Substitutions in a nanobody against TusB/DsrH

The target is the sulfur relay protein TusB/DsrH from Spongiibacter.

Target sequence: MTLHILQTRQSLQRALPAIAAEDCLLLLADACYLALSDTLPKSHSVYALTDDAILRGITLPDTISGIDMAEFVELSGQHTHSASW

Starting nanobody, numbered sequentially along the chain: DVQLVESGGGLVHPGGSLRLSCAASGRTFRRYGMGWFRQAPGKDREFVAAINRSGDSTYYADSVQGRFTISRDNDKNSVYLQMNSLKPEDTAVYYCAAPIGDTIQDAERWYHYWGRGTQVTVSS

The structures and binding effects described here, however plausible, are computed rather than measured.

The first variant carries G101E and Y113E in the binder's CDR3, which make its predicted binding far worse. In the parent sequence, Y113 hydrogen-bonds to target E74 and lies against E74 and Q78, while G101 just grazes target E71. The variant cannot be placed reliably on the target. Both new glutamates would face acidic residues, so repulsion is a likely cause, along with loss of the tyrosine ring.

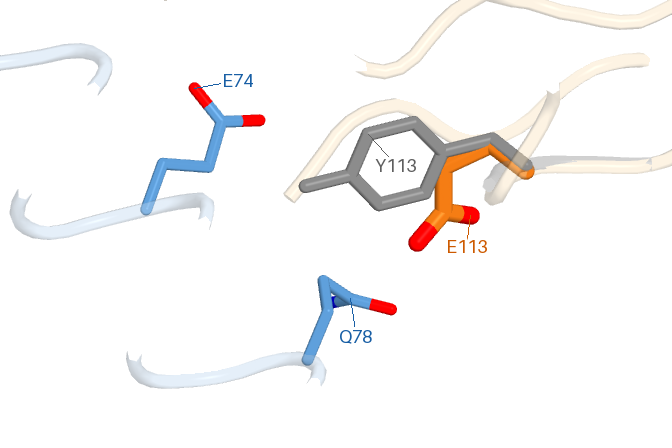
Y113E overlaid on the parent pose near target E74 and Q78, with the old side chain gray, the new one orange and target residues blue. Dashes in these pictures mark polar contacts in a single prediction; the text counts only contacts that most of the models share.

Benchmarked against the parent sequence, the G101H and Y113N variant ranks far lower for predicted binding. No dependable pose emerges, even though no negative charge is added. Asparagine may be too short to replace tyrosine against target E74 and Q78, or histidine may crowd target E71. The pair leaves these possibilities unresolved.

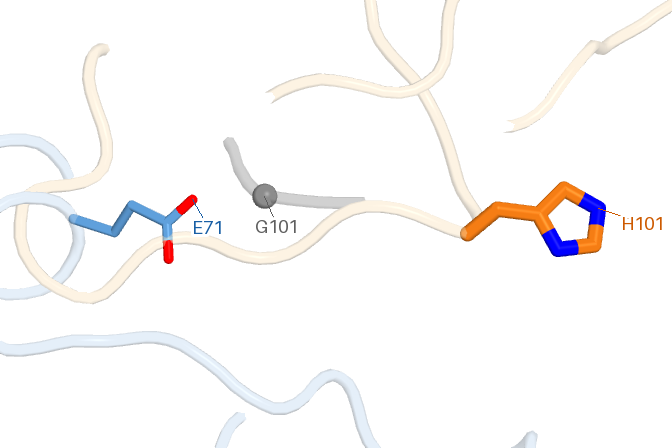
G101H overlaid on the parent pose beside target E71.

According to the prediction, the CDR3 variant with I100D and R109G binds far worse than the parent sequence. Binder I100 normally rests against the target helix at E71, E74, L75 and Q78, while R109 follows the target loop from K42 to S45. The variant has no clear binding mode. Aspartate would put a charge beside two glutamates, and glycine removes the side chain lying along the loop, so either could be responsible.

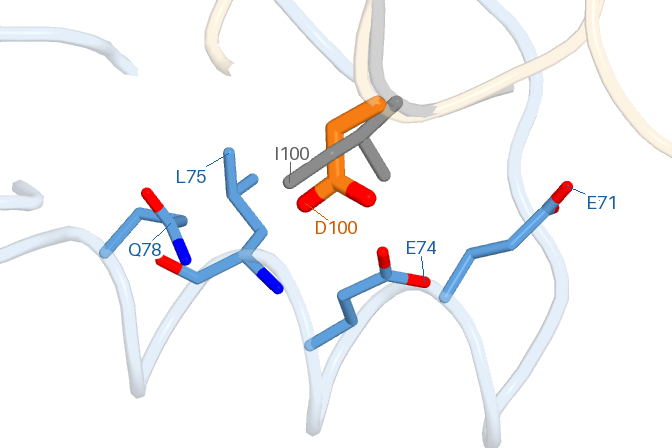
I100D overlaid on the parent pose among target E71, E74, L75 and Q78.

Swapping in R31S in CDR1 and G101L in CDR3 is expected to leave a much weaker binder. Serine cannot reproduce the salt bridge from R31 to target D68, and leucine adds bulk near target E71. With two substitutions and no trustworthy pose, the loss cannot be assigned to either.

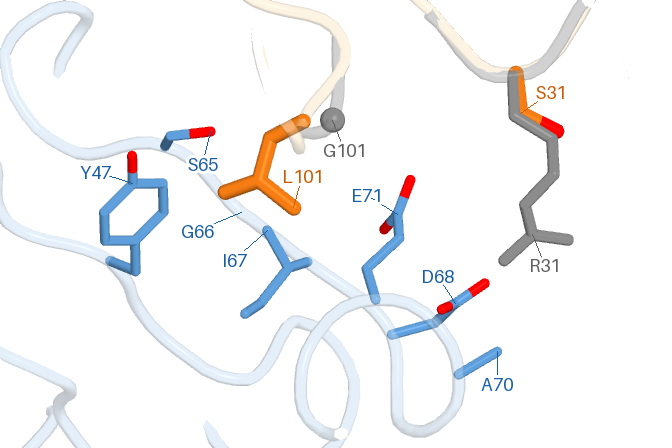
G101L and R31S overlaid on the parent pose, with target residues including G66, I67, D68 and E71.

On its own, G101F makes the binder's predicted binding far worse. Glycine makes only glancing contact with target E71, yet the phenylalanine variant finds no convincing placement. The position may have little room for a ring, or CDR3 may need a backbone shape that glycine adopts easily.

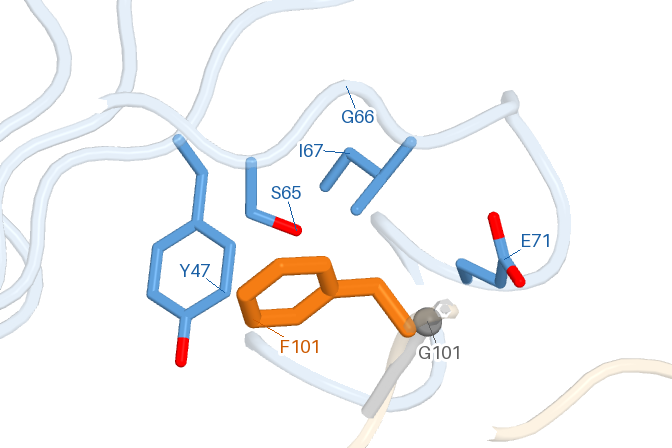
G101F overlaid on the parent pose near target Y47, S65, G66, I67 and E71.

Set against the parent sequence, the I100P variant ranks far lower for computed binding. Isoleucine's fit against the target helix gives way to an uncertain pose. Proline has less reach, lacks a backbone NH and restricts the loop, any of which could disturb the packing around target L75.

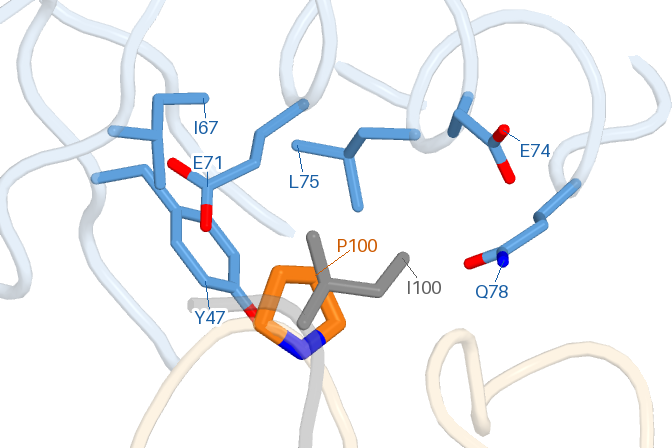
I100P with target Y47, I67, E71, E74, L75 and Q78.

The prediction has the R109E variant binding far worse than the parent sequence. Binder R109 hydrogen-bonds to the backbone of target K42, lies along S43, H44 and S45, and bonds to S45 through its own backbone. The variant is not placed with confidence. Glutamate is shorter and its side chain cannot donate a hydrogen bond to a backbone carbonyl, which plausibly matters here.

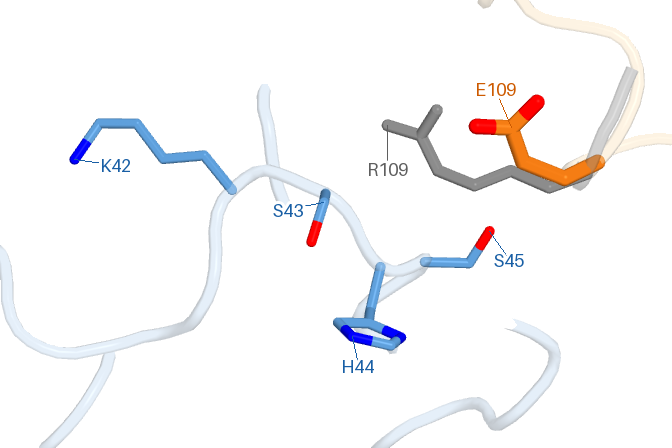
R109E beside target K42, S43, H44 and S45.

Introducing Y32R in CDR1 together with I100P leaves a much weaker binder in the prediction. The parent's Y32 both touches and hydrogen-bonds to target E74, on the same helix that I100 covers, whereas the variant has no settled pose. Since I100P alone already causes a large drop, this says little about arginine at binder position 32.

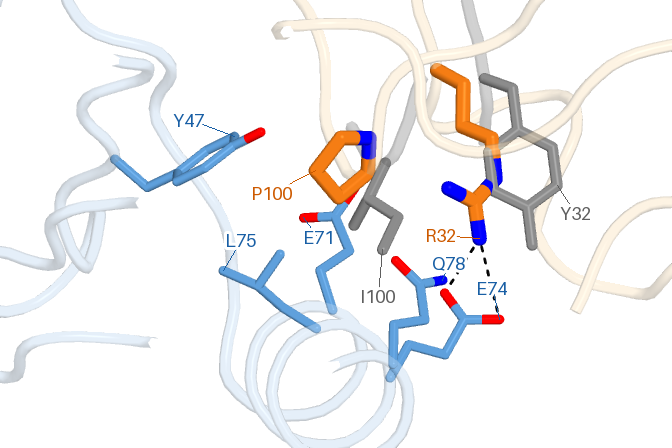
I100P and Y32R with target Y47, E71, E74, L75 and Q78.

The substitution I100L makes modelled binding far worse. Leucine matches isoleucine in size and hydrophobicity, yet the packing on target E71, E74, L75 and Q78 is no longer reliably predicted. Taken with the proline result, this suggests that shape matters here, perhaps isoleucine's branch close to the backbone.

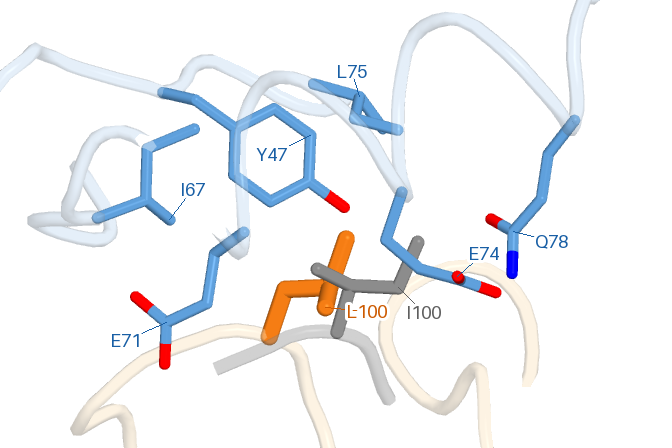
I100L with target Y47, I67, E71, E74, L75 and Q78.

Compared with the parent sequence, the CDR3 variant W110L ranks far lower for predicted binding. Tryptophan spreads across target S45 and the strand residues V46, Y47 and S65. The leucine variant yields no credible pose, probably because the smaller side chain cannot cover so broad a surface.

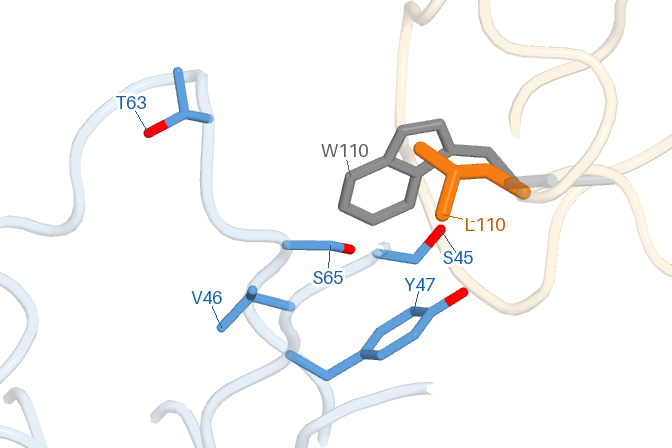
W110L overlaid on the parent pose against target S45, V46, Y47, T63 and S65.

The G101Q variant is predicted to bind far worse than the parent sequence. In place of glycine's slight contact with target E71 there is again no reliable complex. A flexible polar side chain thus fares poorly just as an aromatic one does, and every variant here is consistent with a need for glycine's small size or backbone freedom.

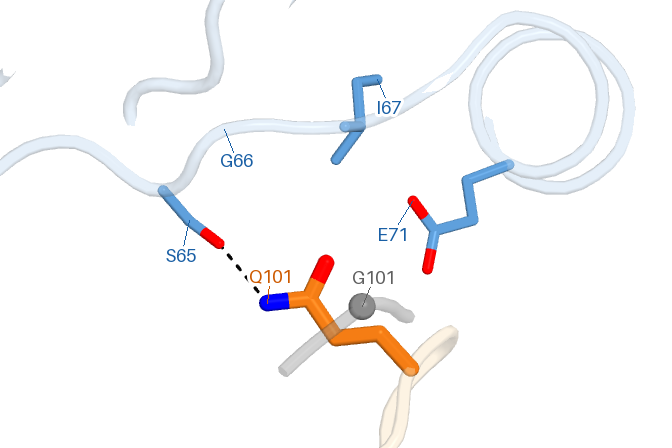
G101Q near target S65, G66, I67 and E71.

Swapping in R31K should, by the prediction, leave an about equally good binder. Lysine keeps the salt bridge to target D68, suggesting that positive charge is the main requirement here. Elsewhere, binder R109 stops resting on target S45. The substitution is not carried forward.

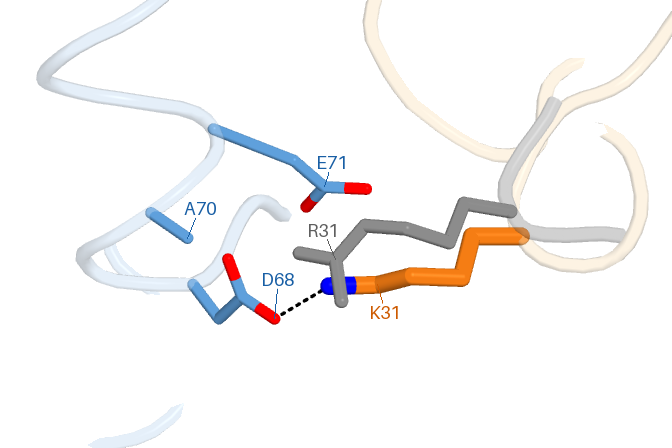
R31K near target D68, A70 and E71.

In CDR3, A107E makes predicted binding better. Neither alanine nor glutamate keeps a contact with the target, so local contacts do not explain the gain. Elsewhere, binder R53 gains a salt bridge to target E71 and binder R109 a hydrogen bond to target S45, while binder D1 approaches the like-charged target E74. The effect may be indirect, through loop positioning. This variant becomes the parent sequence.

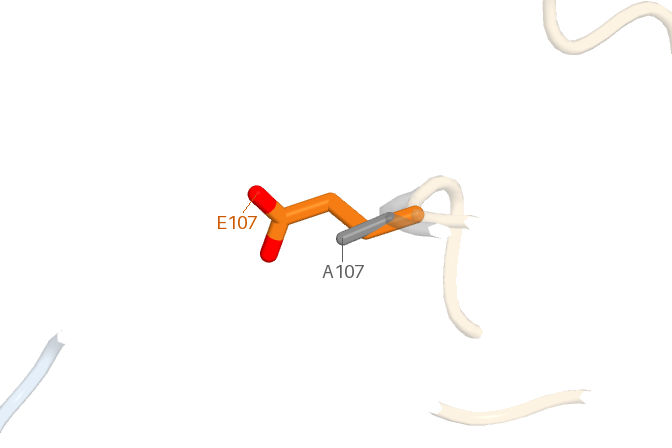
A107E, with no target residue near enough to be drawn.

Benchmarked against that parent sequence, the CDR3 variant with P99Q and D102T ranks higher for predicted binding. Position 99 has no lasting target contact before or after. D102 has none either, but T102 bonds through its backbone to target S65 and G66, rests on G66 and adds a side-chain hydrogen bond to the G66 backbone. Binder R31 and H112 gain packing on target E71 and L75, respectively. Binder D1 is no longer near target E74, and R109 loses its backbone bond to target S45. Threonine suits extended backbones and may help CDR3 pair with the target strand, though its effect is not isolated. Both substitutions are carried forward.

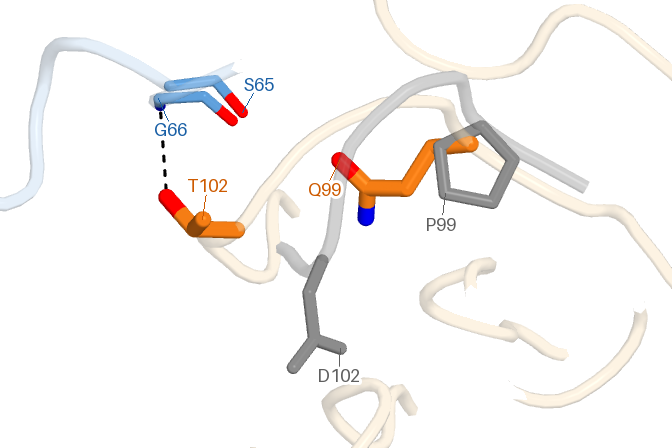
D102T and P99Q with target S65 and G66.

According to the prediction, the CDR2 variant R53H binds far worse than the parent sequence. Arginine forms a salt bridge with target E71, and with histidine the complex becomes uncertain. Shorter and mostly neutral, histidine probably cannot sustain that pairing.

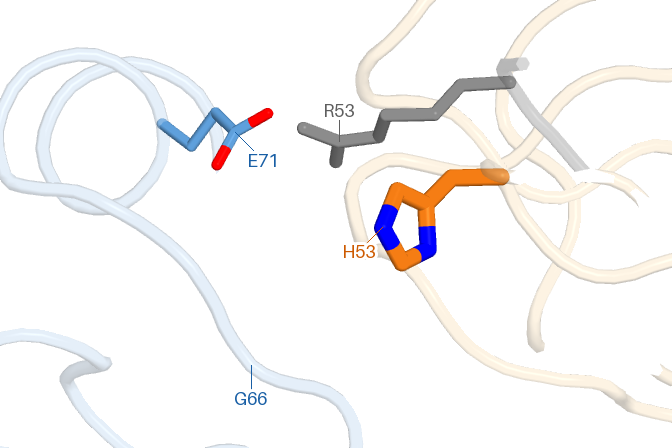
R53H near target G66 and E71.

Putting in Y32I is expected to leave a much weaker binder. Tyrosine supplies a hydrogen bond and packing to target E74, while isoleucine holds no consistent contact. Binder I100 gains a backbone hydrogen bond to target S65, but H112 comes off target L75. Tyrosine's reach and hydroxyl group likely suit this acidic spot better than a short hydrocarbon does.

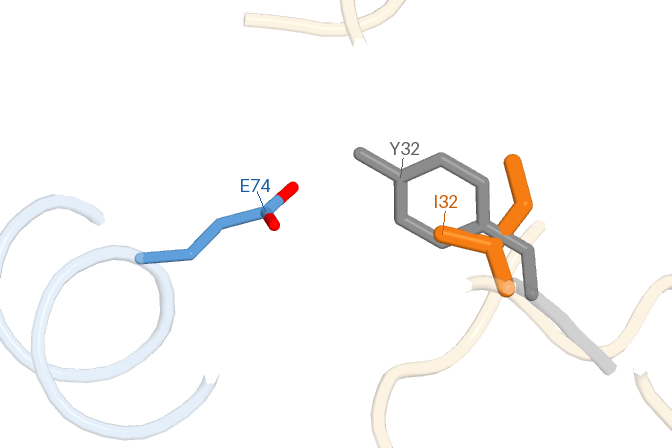
Y32I beside target E74.

The CDR3 substitution H112Y makes computed binding better. Histidine hydrogen-bonds to target Y47 and lies against L75 and Q78. Tyrosine gives up that bond, keeps the packing and extends it to target H79, while binder I100 gains a backbone hydrogen bond to target S65. The larger ring's coverage appears to outweigh the lost bond. H112Y joins the parent sequence.

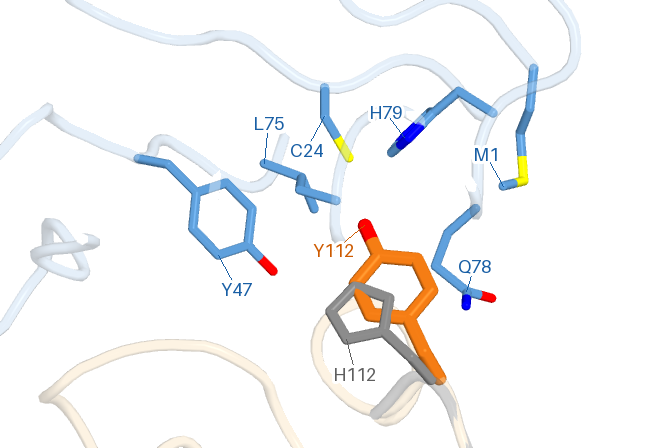
H112Y with target M1, C24, Y47, L75, Q78 and H79.

Against the parent sequence, the Y32P and R53K variant ranks far lower for predicted binding. Neither new residue stays in touch with the target, so the Y32 hydrogen bond to target E74 and the R53 salt bridge to target E71 both disappear. Binder R31 also loses its bridges to target D68 and E71. A new bridge from binder R30 to target E74 and packing of I100 on target Q78 evidently do not compensate. Proline may reshape CDR1 and lysine may lack arginine's reach, but neither is tested alone.

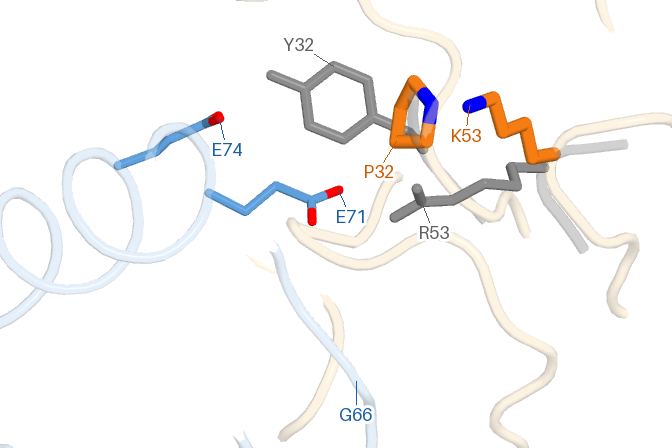
Y32P and R53K with target G66, E71 and E74.

The best design carries P99Q, D102T, A107E and H112Y, and is predicted to bind far better than the starting nanobody.

Final sequence: DVQLVESGGGLVHPGGSLRLSCAASGRTFRRYGMGWFRQAPGKDREFVAAINRSGDSTYYADSVQGRFTISRDNDKNSVYLQMNSLKPEDTAVYYCAAQIGTTIQDEERWYYYWGRGTQVTVSS

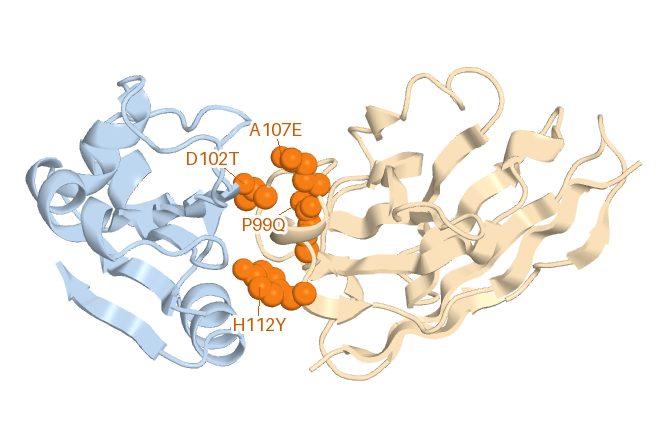
The final complex, with the target pale blue, the binder pale orange and the side chains that differ from the start as orange spheres.

The predictions favor a binder that meets the target's acidic D68, E71 and E74 with positive charges and hydrogen-bond donors. In this nanobody, that means arginine or lysine at 31, arginine at 53, and tyrosines at 32 and 113. They also favor closely fitted packing from CDR3: isoleucine at 100 on the target helix, tryptophan at 110 across the strands, and tyrosine at 112 against target L75, Q78 and H79. Exposed target backbone is met by binder R109 at K42 and by binder T102, introduced together with Q99, at G66. Glutamate is favored at binder position 107, which has no steady hold on the target.

The predictions disfavor replacing binder G101, changing I100 even to leucine, putting smaller aliphatic residues in place of Y32 or W110, and giving up the positive charge of R53 or R109. Acidic side chains facing the target's acidic helix also look best avoided, though that evidence comes only from paired substitutions.